# Nanobody design against the Sec3 coiled-coil domain-containing protein

The target is an exocyst complex component Sec3 coiled-coil domain-containing protein from Pentapetalae, possibly just one domain of it.

Target sequence: MKYSYVMGIGEAEAFSERLKRELQALEAANVHAILETEPIVEEVLRGLDTAMNCVDDMEEWLGIFNVKLRHMREDLQSIETRNNKLEMQSVNNKSLIEELDKLLERLNIPAEYSAILTGGSFDEASMVKAIEACEWLSGALCGLVVPNLDPIFANMRAVKEKKGELEILKVSFVQRASEFLTNYFASLVDFMLNDKSYFSRV

Starting nanobody (VHH): QVQLVESGGGLVQAGGSLRLSCAASGSTSDIVNMGWYRQAPGKERELVAAIDIESGSTYYADSVKGRFTISRDNAKNTVYLQMNSLKPEDTAVYYCAALLRGSSSAYWGQGTQVTVSS

This is the structural model for those sequences.
Amino acid sequence: MKYSYVMGIGEAEAFSERLKRELQALEAANVHAILETEPIVEEVLRGLDTAMNCVDDMEEWLGIFNVKLRHMREDLQSIETRNNKLEMQSVNNKSLIEELDKLLERLNIPAEYSAILTGGSFDEASMVKAIEACEWLSGALCGLVVPNLDPIFANMRAVKEKKGELEILKVSFVQRASEFLTNYFASLVDFMLNDKSYFSRV
Amino acid sequence: QVQLVESGGGLVQAGGSLRLSCAASGSTSDIVNMGWYRQAPGKERELVAAIDIESGSTYYADSVKGRFTISRDNAKNTVYLQMNSLKPEDTAVYYCAALLRGSSSAYWGQGTQVTVSS
Repeated sequence: MKYSYVMGIGEAEAFSERLKRELQALEAANVHAILETEPIVEEVLRGLDTAMNCVDDMEEWLGIFNVKLRHMREDLQSIETRNNKLEMQSVNNKSLIEELDKLLERLNIPAEYSAILTGGSFDEASMVKAIEACEWLSGALCGLVVPNLDPIFANMRAVKEKKGELEILKVSFVQRASEFLTNYFASLVDFMLNDKSYFSRV
Repeated sequence: QVQLVESGGGLVQAGGSLRLSCAASGSTSDIVNMGWYRQAPGKERELVAAIDIESGSTYYADSVKGRFTISRDNAKNTVYLQMNSLKPEDTAVYYCAALLRGSSSAYWGQGTQVTVSS
């Protein structure tokens, strides 16, 4: 078994000197390792200083970015406000259209009245219906005069056209009625003249 | 359906005359009344003259009585408006209108411009 040293007095001194040289070598290695570590620590410290400067630069950039984000938020709020105004204008326009449609529906002449005003006979039963049709037409035309009609609607083309249509109905009926009454009165006068002539011959 | 075509408009000096024509085409047998309307810029469309097709009875607005004459030809397809002694206030777009038997609305032409210079 060869793990133990056989030592004389001179071998003990050689062994002691060898141990001293190994210890000195380890101490020198430790000093060298410490000396090599200091440049590494200095490089790490420079790297940390550079990293801190980068963080400072990033903080400044984030500040600029926050200002830009705030401006973008203000722009989005402005767009939202304009969009809300446009929606309110659309709702108001729809309400105005609904009111106009209701007005125009009230001004639609019933088919029976139109038939009587444009071509009905003037017998007694038809005259009752003709009076009803004339009352309806008079009311509709009166509702189209400015004091009874909102000035905004008075300038609309659809209202002007409807007023014109109702007025031509009125004129057409008045012309027919005037002619009928003229002929009827003339016939009545002729009958009265002939009746007087007949009785006077007796 | 009925189609109405106006013609005869133009520029005329005050005191002059124009004759407007309105030719009706399509299903004209149901026409019971024809008339002329006018619309000046910024004013309402107003009835100027009308003629009953069956009887020939005429109507005139007070502003044109004695100056304008509405008539029709024997074929009943064309109505005329003779405009005499024209005034600058007669300047307007003139529209022809036709009313059909039983109809709830009238048929309108495209209009013809009449301009009276002073």

The starting design has no reliable placement on the target. Nothing here is measured: the structures are computed, and every statement about binding is a prediction drawn from a modeled interface. Numbering runs sequentially along each chain rather than following an antibody scheme. A script picks the replacements, all in the binder, and applies them to the running best.

## The three binder loops

Round 1 replaces S with N at position 103, in CDR3. The binder is predicted to bind just about like the running best. Neither version settles into a definite pose, so this exchange of polar side chains has no contacts to interpret. The starting design stays.

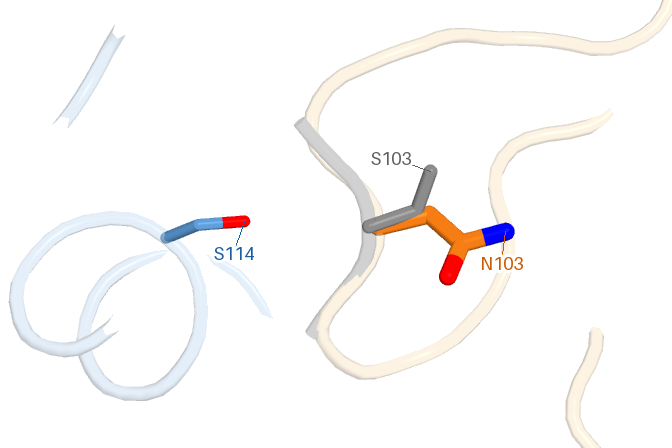
S to N at position 103 is shown with target S114, with the old side chain gray, the new one orange and target residues blue. In every panel, a dashed line is a polar contact in that particular model; only those that persist from model to model count as bonds in the text.

Round 2 combines N to H at position 33 (CDR1) with A to L at position 106 (CDR3). The variant is expected to bind less tightly than the running best. Both side chains grow, but without a dependable pose the loss cannot be traced to either.

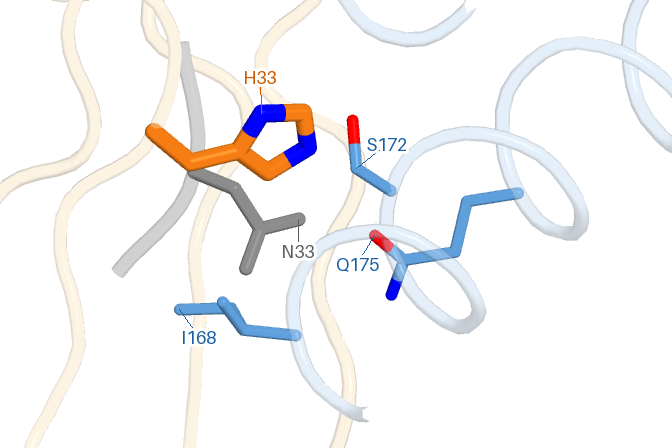
N to H at position 33 is shown with target I168, S172 and Q175.

Round 3 makes I to S at position 51 and Y to W at position 59 in CDR2, plus S to V at position 103 and A to Y at position 106 in CDR3. Following these replacements, predicted binding weakens. The added aromatic bulk comes with no clear docking site.

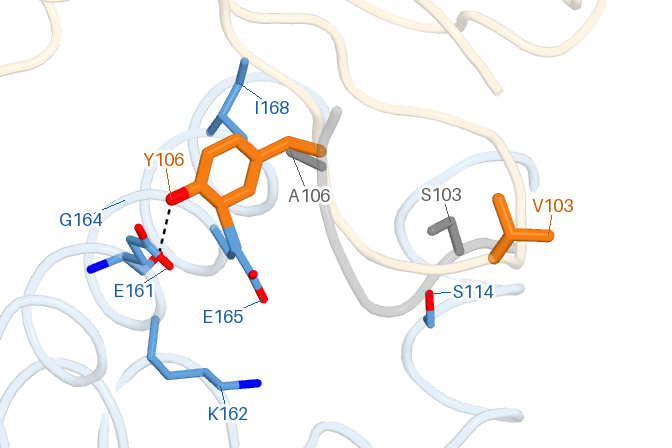
A to Y at position 106 and S to V at position 103 are shown with target S114, E161, K162, G164, E165 and I168.

Round 4 pairs N to V at position 33 (CDR1) with S to A at position 57 (CDR2). The variant's modeled binding underperforms the running best. Both replacements remove hydrogen-bonding groups, though the placement is too uncertain to say whether that matters.

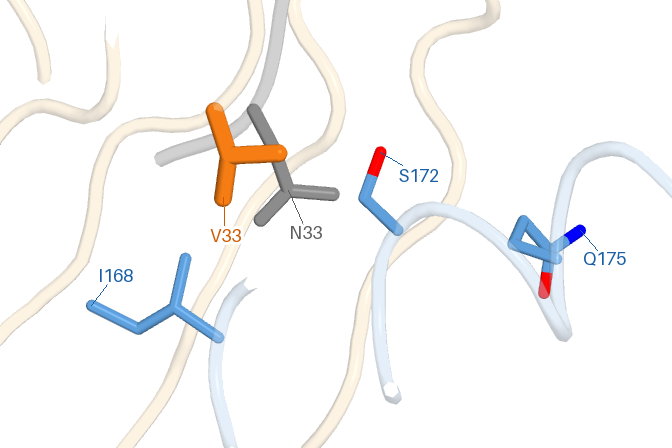
N to V at position 33 is shown with target I168, S172 and Q175.

Round 5 makes T to S at position 58 in CDR2, with L to I at position 99, L to G at position 100 and G to S at position 102 in CDR3. The prediction is looser binding. Moving a glycine could alter how CDR3 bends, but no trustworthy contacts explain the result.

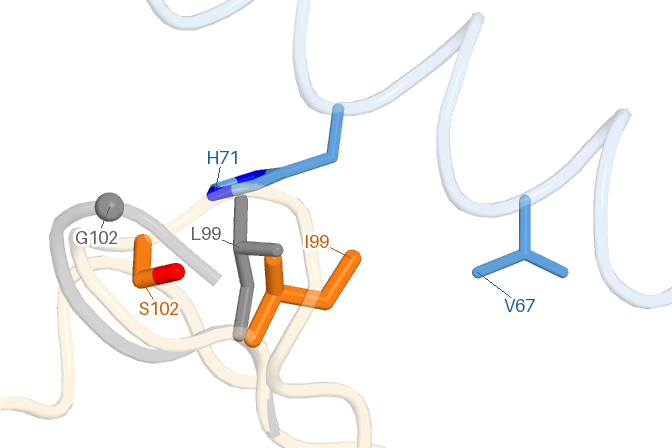
L to I at position 99 and G to S at position 102 are shown with target V67 and H71, the old binder laid onto the new pose.

Round 6 replaces S with F at position 104, in CDR3. This variant should, by the model, bind less tightly than the running best. The pose remains undefined, but the lone replacement suggests that a large ring is unwelcome here.

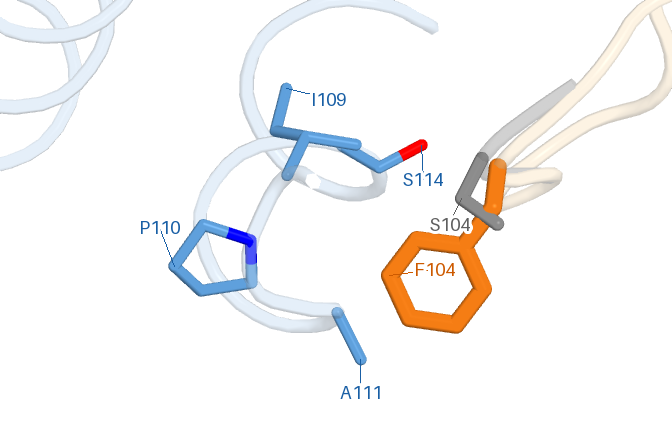
S to F at position 104 is shown with target I109, P110, A111 and S114.

Round 7 replaces I with L at position 51, in CDR2. Afterward the binder is expected to bind about as tightly as the running best. The side chains are similar in size and hydrophobicity, and neither gives a firm pose. The starting design is still the running best.

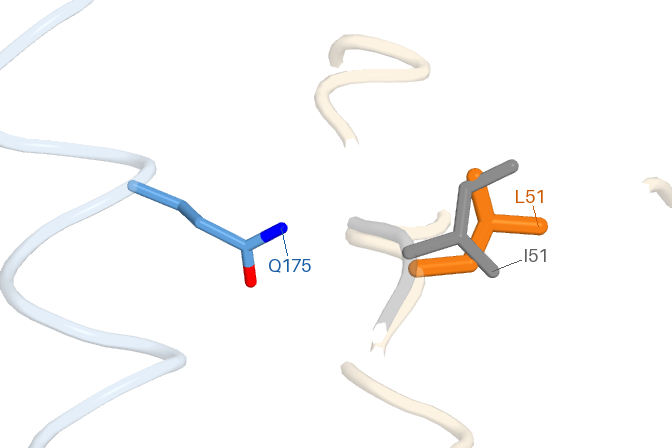
I to L at position 51 is shown with target Q175.

## CDR2 and CDR3

Round 8 combines S to F at position 55 (CDR2) with A to V at position 106 (CDR3). The variant's predicted binding outperforms the running best. A defined pose appears on the target's helices, with binder F55 against target E179 and binder V106 against target E165. Glutamate has a nonpolar stretch below its charged tip, which may give these hydrophobic side chains a surface to rest on. Neither replacement is isolated, and both are carried forward.

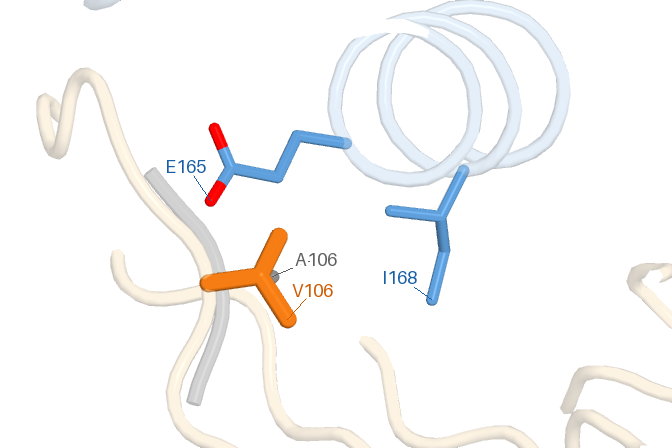
A to V at position 106 is shown with target E165 and I168.

Round 9 makes Y to I at position 59 (CDR2) and L to W at position 99 (CDR3). Predicted binding is much looser. Binder Y59 had rested on target V171, and binder L99 on target T118 and L169; now the pose is no longer reliable. Isoleucine may lack the ring's reach, or tryptophan may be too large for the space. Both are dropped.

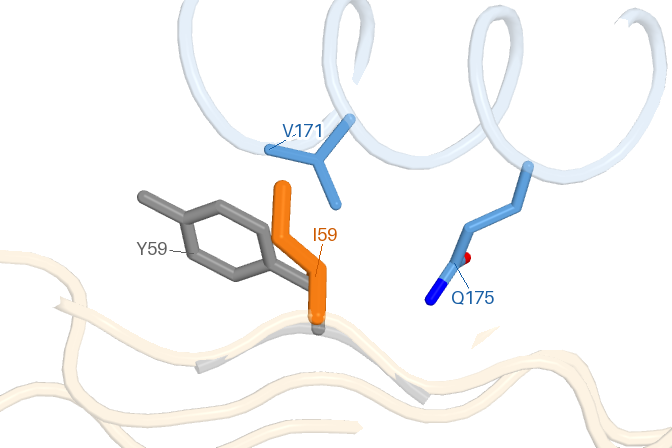
Y to I at position 59 is shown with target V171 and Q175, the variant laid onto the earlier design's pose.

Round 10 replaces S with G at position 104, in CDR3. The variant is expected to bind more tightly than the running best. The serine only grazes target N108, I109, S114, K162 and E165, and the glycine lightly touches target S114 and T118. Nearby, binder G102 gains a backbone-to-backbone hydrogen bond with target A115, while binder L99 stops packing on target T118. Glycine probably lets the loop settle against the helix, which also fits the poor showing of phenylalanine in round 6. G104 is kept.

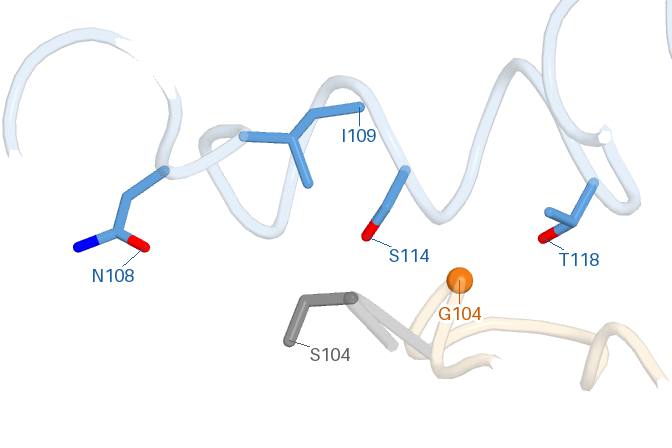
S to G at position 104 is shown with target N108, I109, S114 and T118.

Round 11 makes V to T at position 32 (CDR1), I to P at position 51 (CDR2), and R to S at position 101 and V to N at position 106 (CDR3). Following these replacements, modeled binding falls sharply. The defined pose is lost. Of the old residues, only binder V106 packs substantially, on target E165, while the others merely brush the target. Losing that packing may matter, as may a proline distorting the strand that leads into CDR2.

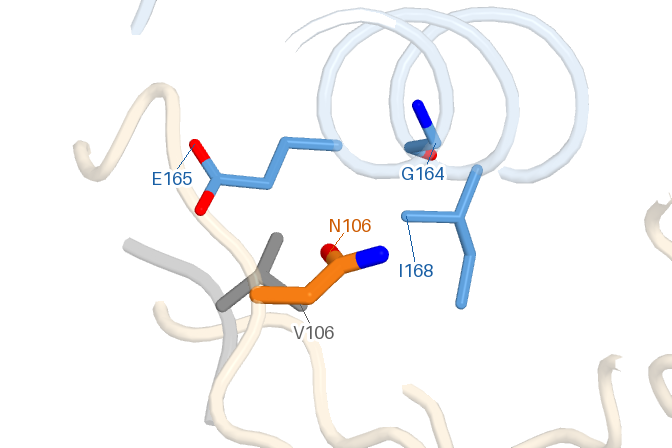
V to N at position 106 is shown with target G164, E165 and I168, the variant laid onto the earlier design's pose.

Round 12 makes F to V at position 55 and Y to K at position 59 in CDR2, with G to D at position 102 and V to G at position 106 in CDR3. The variant's predicted binding falls far short of the running best. The old residues had packed on target E179, V171 and E165, and binder G102 had hydrogen-bonded through its backbone to target S114, A115 and T118. With all these supports altered at once, no credible pose remains and no single cause stands out. The round 10 design stays.

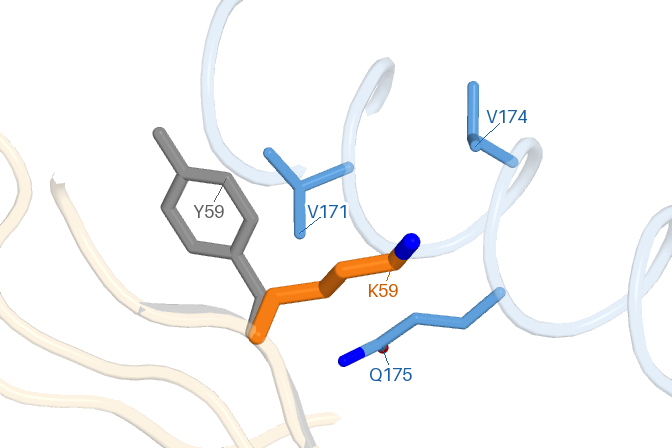
Y to K at position 59 is shown with target V171, V174 and Q175, the variant laid onto the earlier design's pose.

## The face over target I168 to E179

Round 13 pairs G to I at position 35 (CDR1) with A to P at position 97 (CDR3). The prediction is much looser binding. Both positions go from skimming target I168 to packing on it. Elsewhere, binder N33 gains a hydrogen bond to target S172, and binder L99 and V106 gain packing. However, binder Y37 loses its packing on target G164, and binder S57 its hold on target Q175 and E179. Crowding over target I168 may shift the binder, so extra contact need not mean a better fit. The pair is dropped.

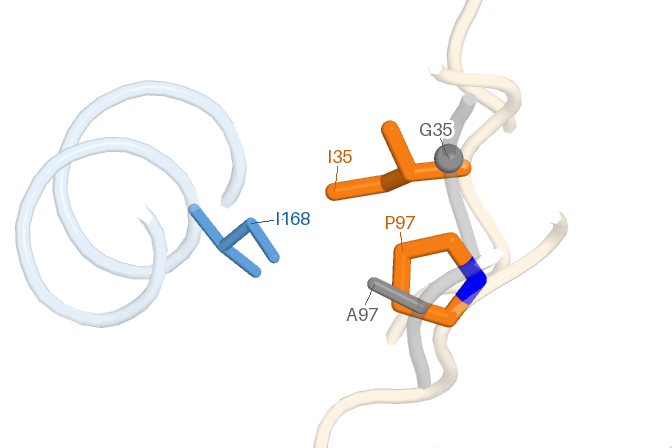
G to I at position 35 and A to P at position 97 are shown with target I168.

Round 14 replaces A with L at position 50, in CDR2. The variant is expected to bind less tightly than the running best. The leucine packs on target I168 and V171, but the alanine's backbone hydrogen bond to target Q175 disappears, as does binder S57's grip on that residue. New hydrogen bonds from binder N33, Y37 and T58 apparently do not compensate. The running best is unchanged.

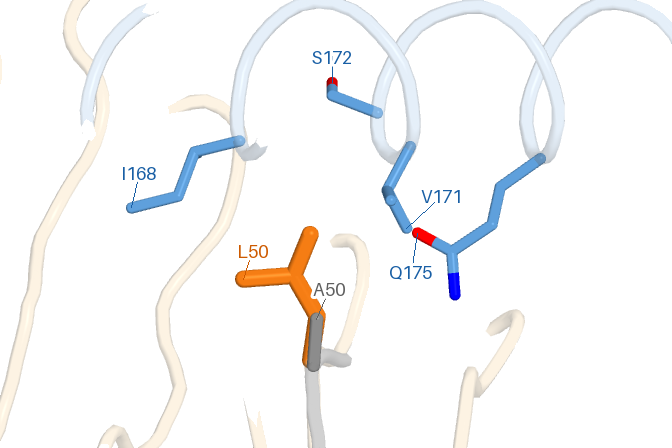
A to L at position 50 is shown with target I168, V171, S172 and Q175.

Round 15 combines V to L at position 32 (CDR1), A to L at position 50 and D to N at position 52 (CDR2), and A to P at position 97 (CDR3). Following these replacements, the binder is predicted to bind more tightly. Binder L32 packs on target T118 and R176, where valine made only slight contact with T118 and S172. Binder L50 covers target I168, V171 and S172, this time keeping the backbone hydrogen bond to Q175. Binder P97 and W108 pack on target I168, while binder N52, like the aspartate, only brushes target Q175 and R176. Binder N33 gains a hydrogen bond to target S172, and binder Y37 switches its bond from target G164 to E167.

Since L50 fares poorly alone and P97 fares poorly alongside I35, their value seems to depend on their neighbors. All four replacements are carried forward together.

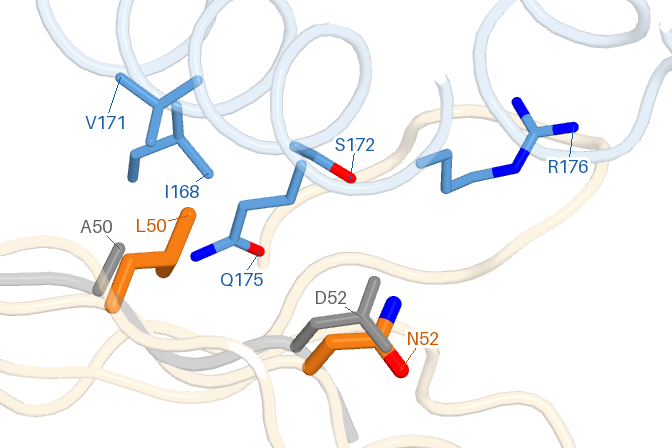
A to L at position 50 and D to N at position 52 are shown with target I168, V171, S172, Q175 and R176.

Round 16 replaces S with M at position 57, in CDR2. The variant's modeled binding parallels the running best. Serine hardly meets target Q175 and E179, whereas methionine packs on Q175, R176 and E179 and bonds to Q175 through its backbone. Binder W108 gains packing on target E165, but binder F55 comes off target E179. The methionine may largely be taking over the phenylalanine's role. S57 stays.

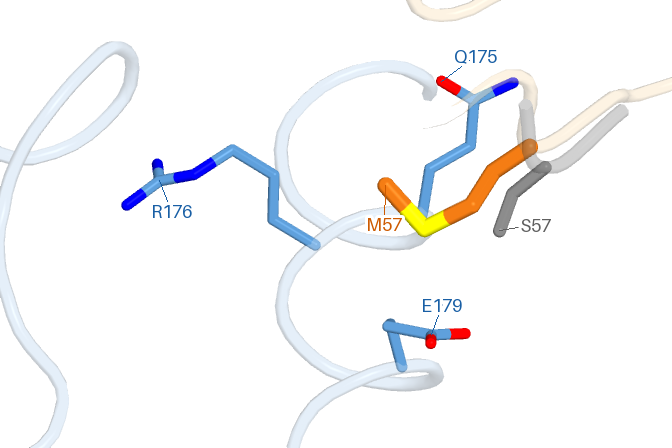
S to M at position 57 is shown with target Q175, R176 and E179.

Round 17 makes L to A at position 50, N to D at position 52 and F to S at position 55 in CDR2, with G to S at position 104 in CDR3. Predicted binding is far looser. Binder position 50 gives up its hydrophobic packing, position 55 barely reaches target E179, and position 52 stays peripheral. Binder S104 makes a backbone hydrogen bond to target S114, but binder G102 loses its bonds to target S114 and A115, and binder N33 its bond to target S172. Small gains elsewhere do not offset these losses, suggesting that the restored starting residues, as a group, fit less well.

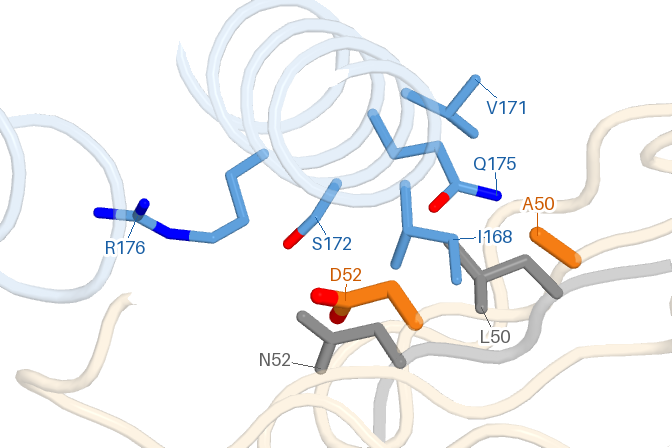
L to A at position 50 and N to D at position 52 are shown with target I168, V171, S172, Q175 and R176.

## What the target wants

The best design overall is that of round 15, carrying L32, L50, N52, F55, P97, G104 and V106. It is predicted to bind far better than the start, with moderate confidence in its interface.

Final sequence: QVQLVESGGGLVQAGGSLRLSCAASGSTSDILNMGWYRQAPGKERELVALINIEFGSTYYADSVKGRFTISRDNAKNTVYLQMNSLKPEDTAVYYCPALLRGSGSVYWGQGTQVTVSS

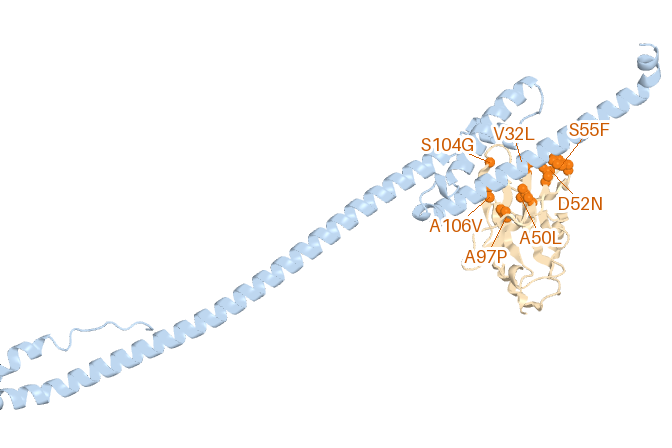
The whole final complex is shown with the target pale blue, the binder pale orange and side chains that differ from the start as orange spheres.

The predictions favor a fitted hydrophobic face over target I168, L169 and V171. Binder L50, Y59, P97 and L99 supply it, together with framework Y37, L47 and W108. At the edges they favor nonpolar side chains: binder L32 on target T118 and R176, F55 on target E179 and V106 on target E165. Most of these are supported by their contacts or by grouped replacements rather than by individual tests.

Polar contacts complete the modeled fit, with binder N33 bonding to target S172 and Q175, and binder Y37 to target E167. The clearest single preference is glycine at binder position 104, which appears to help the backbone of G102 and S103 lie along target S114, A115 and T118.

The predictions argue against a large ring at binder position 104, filling positions 35 and 97 together, and adding L50 without its accompanying replacements. Combinations that remove Y59, L99, G102 or V106 also fare badly, and extra bulk at position 57 brings no clear gain.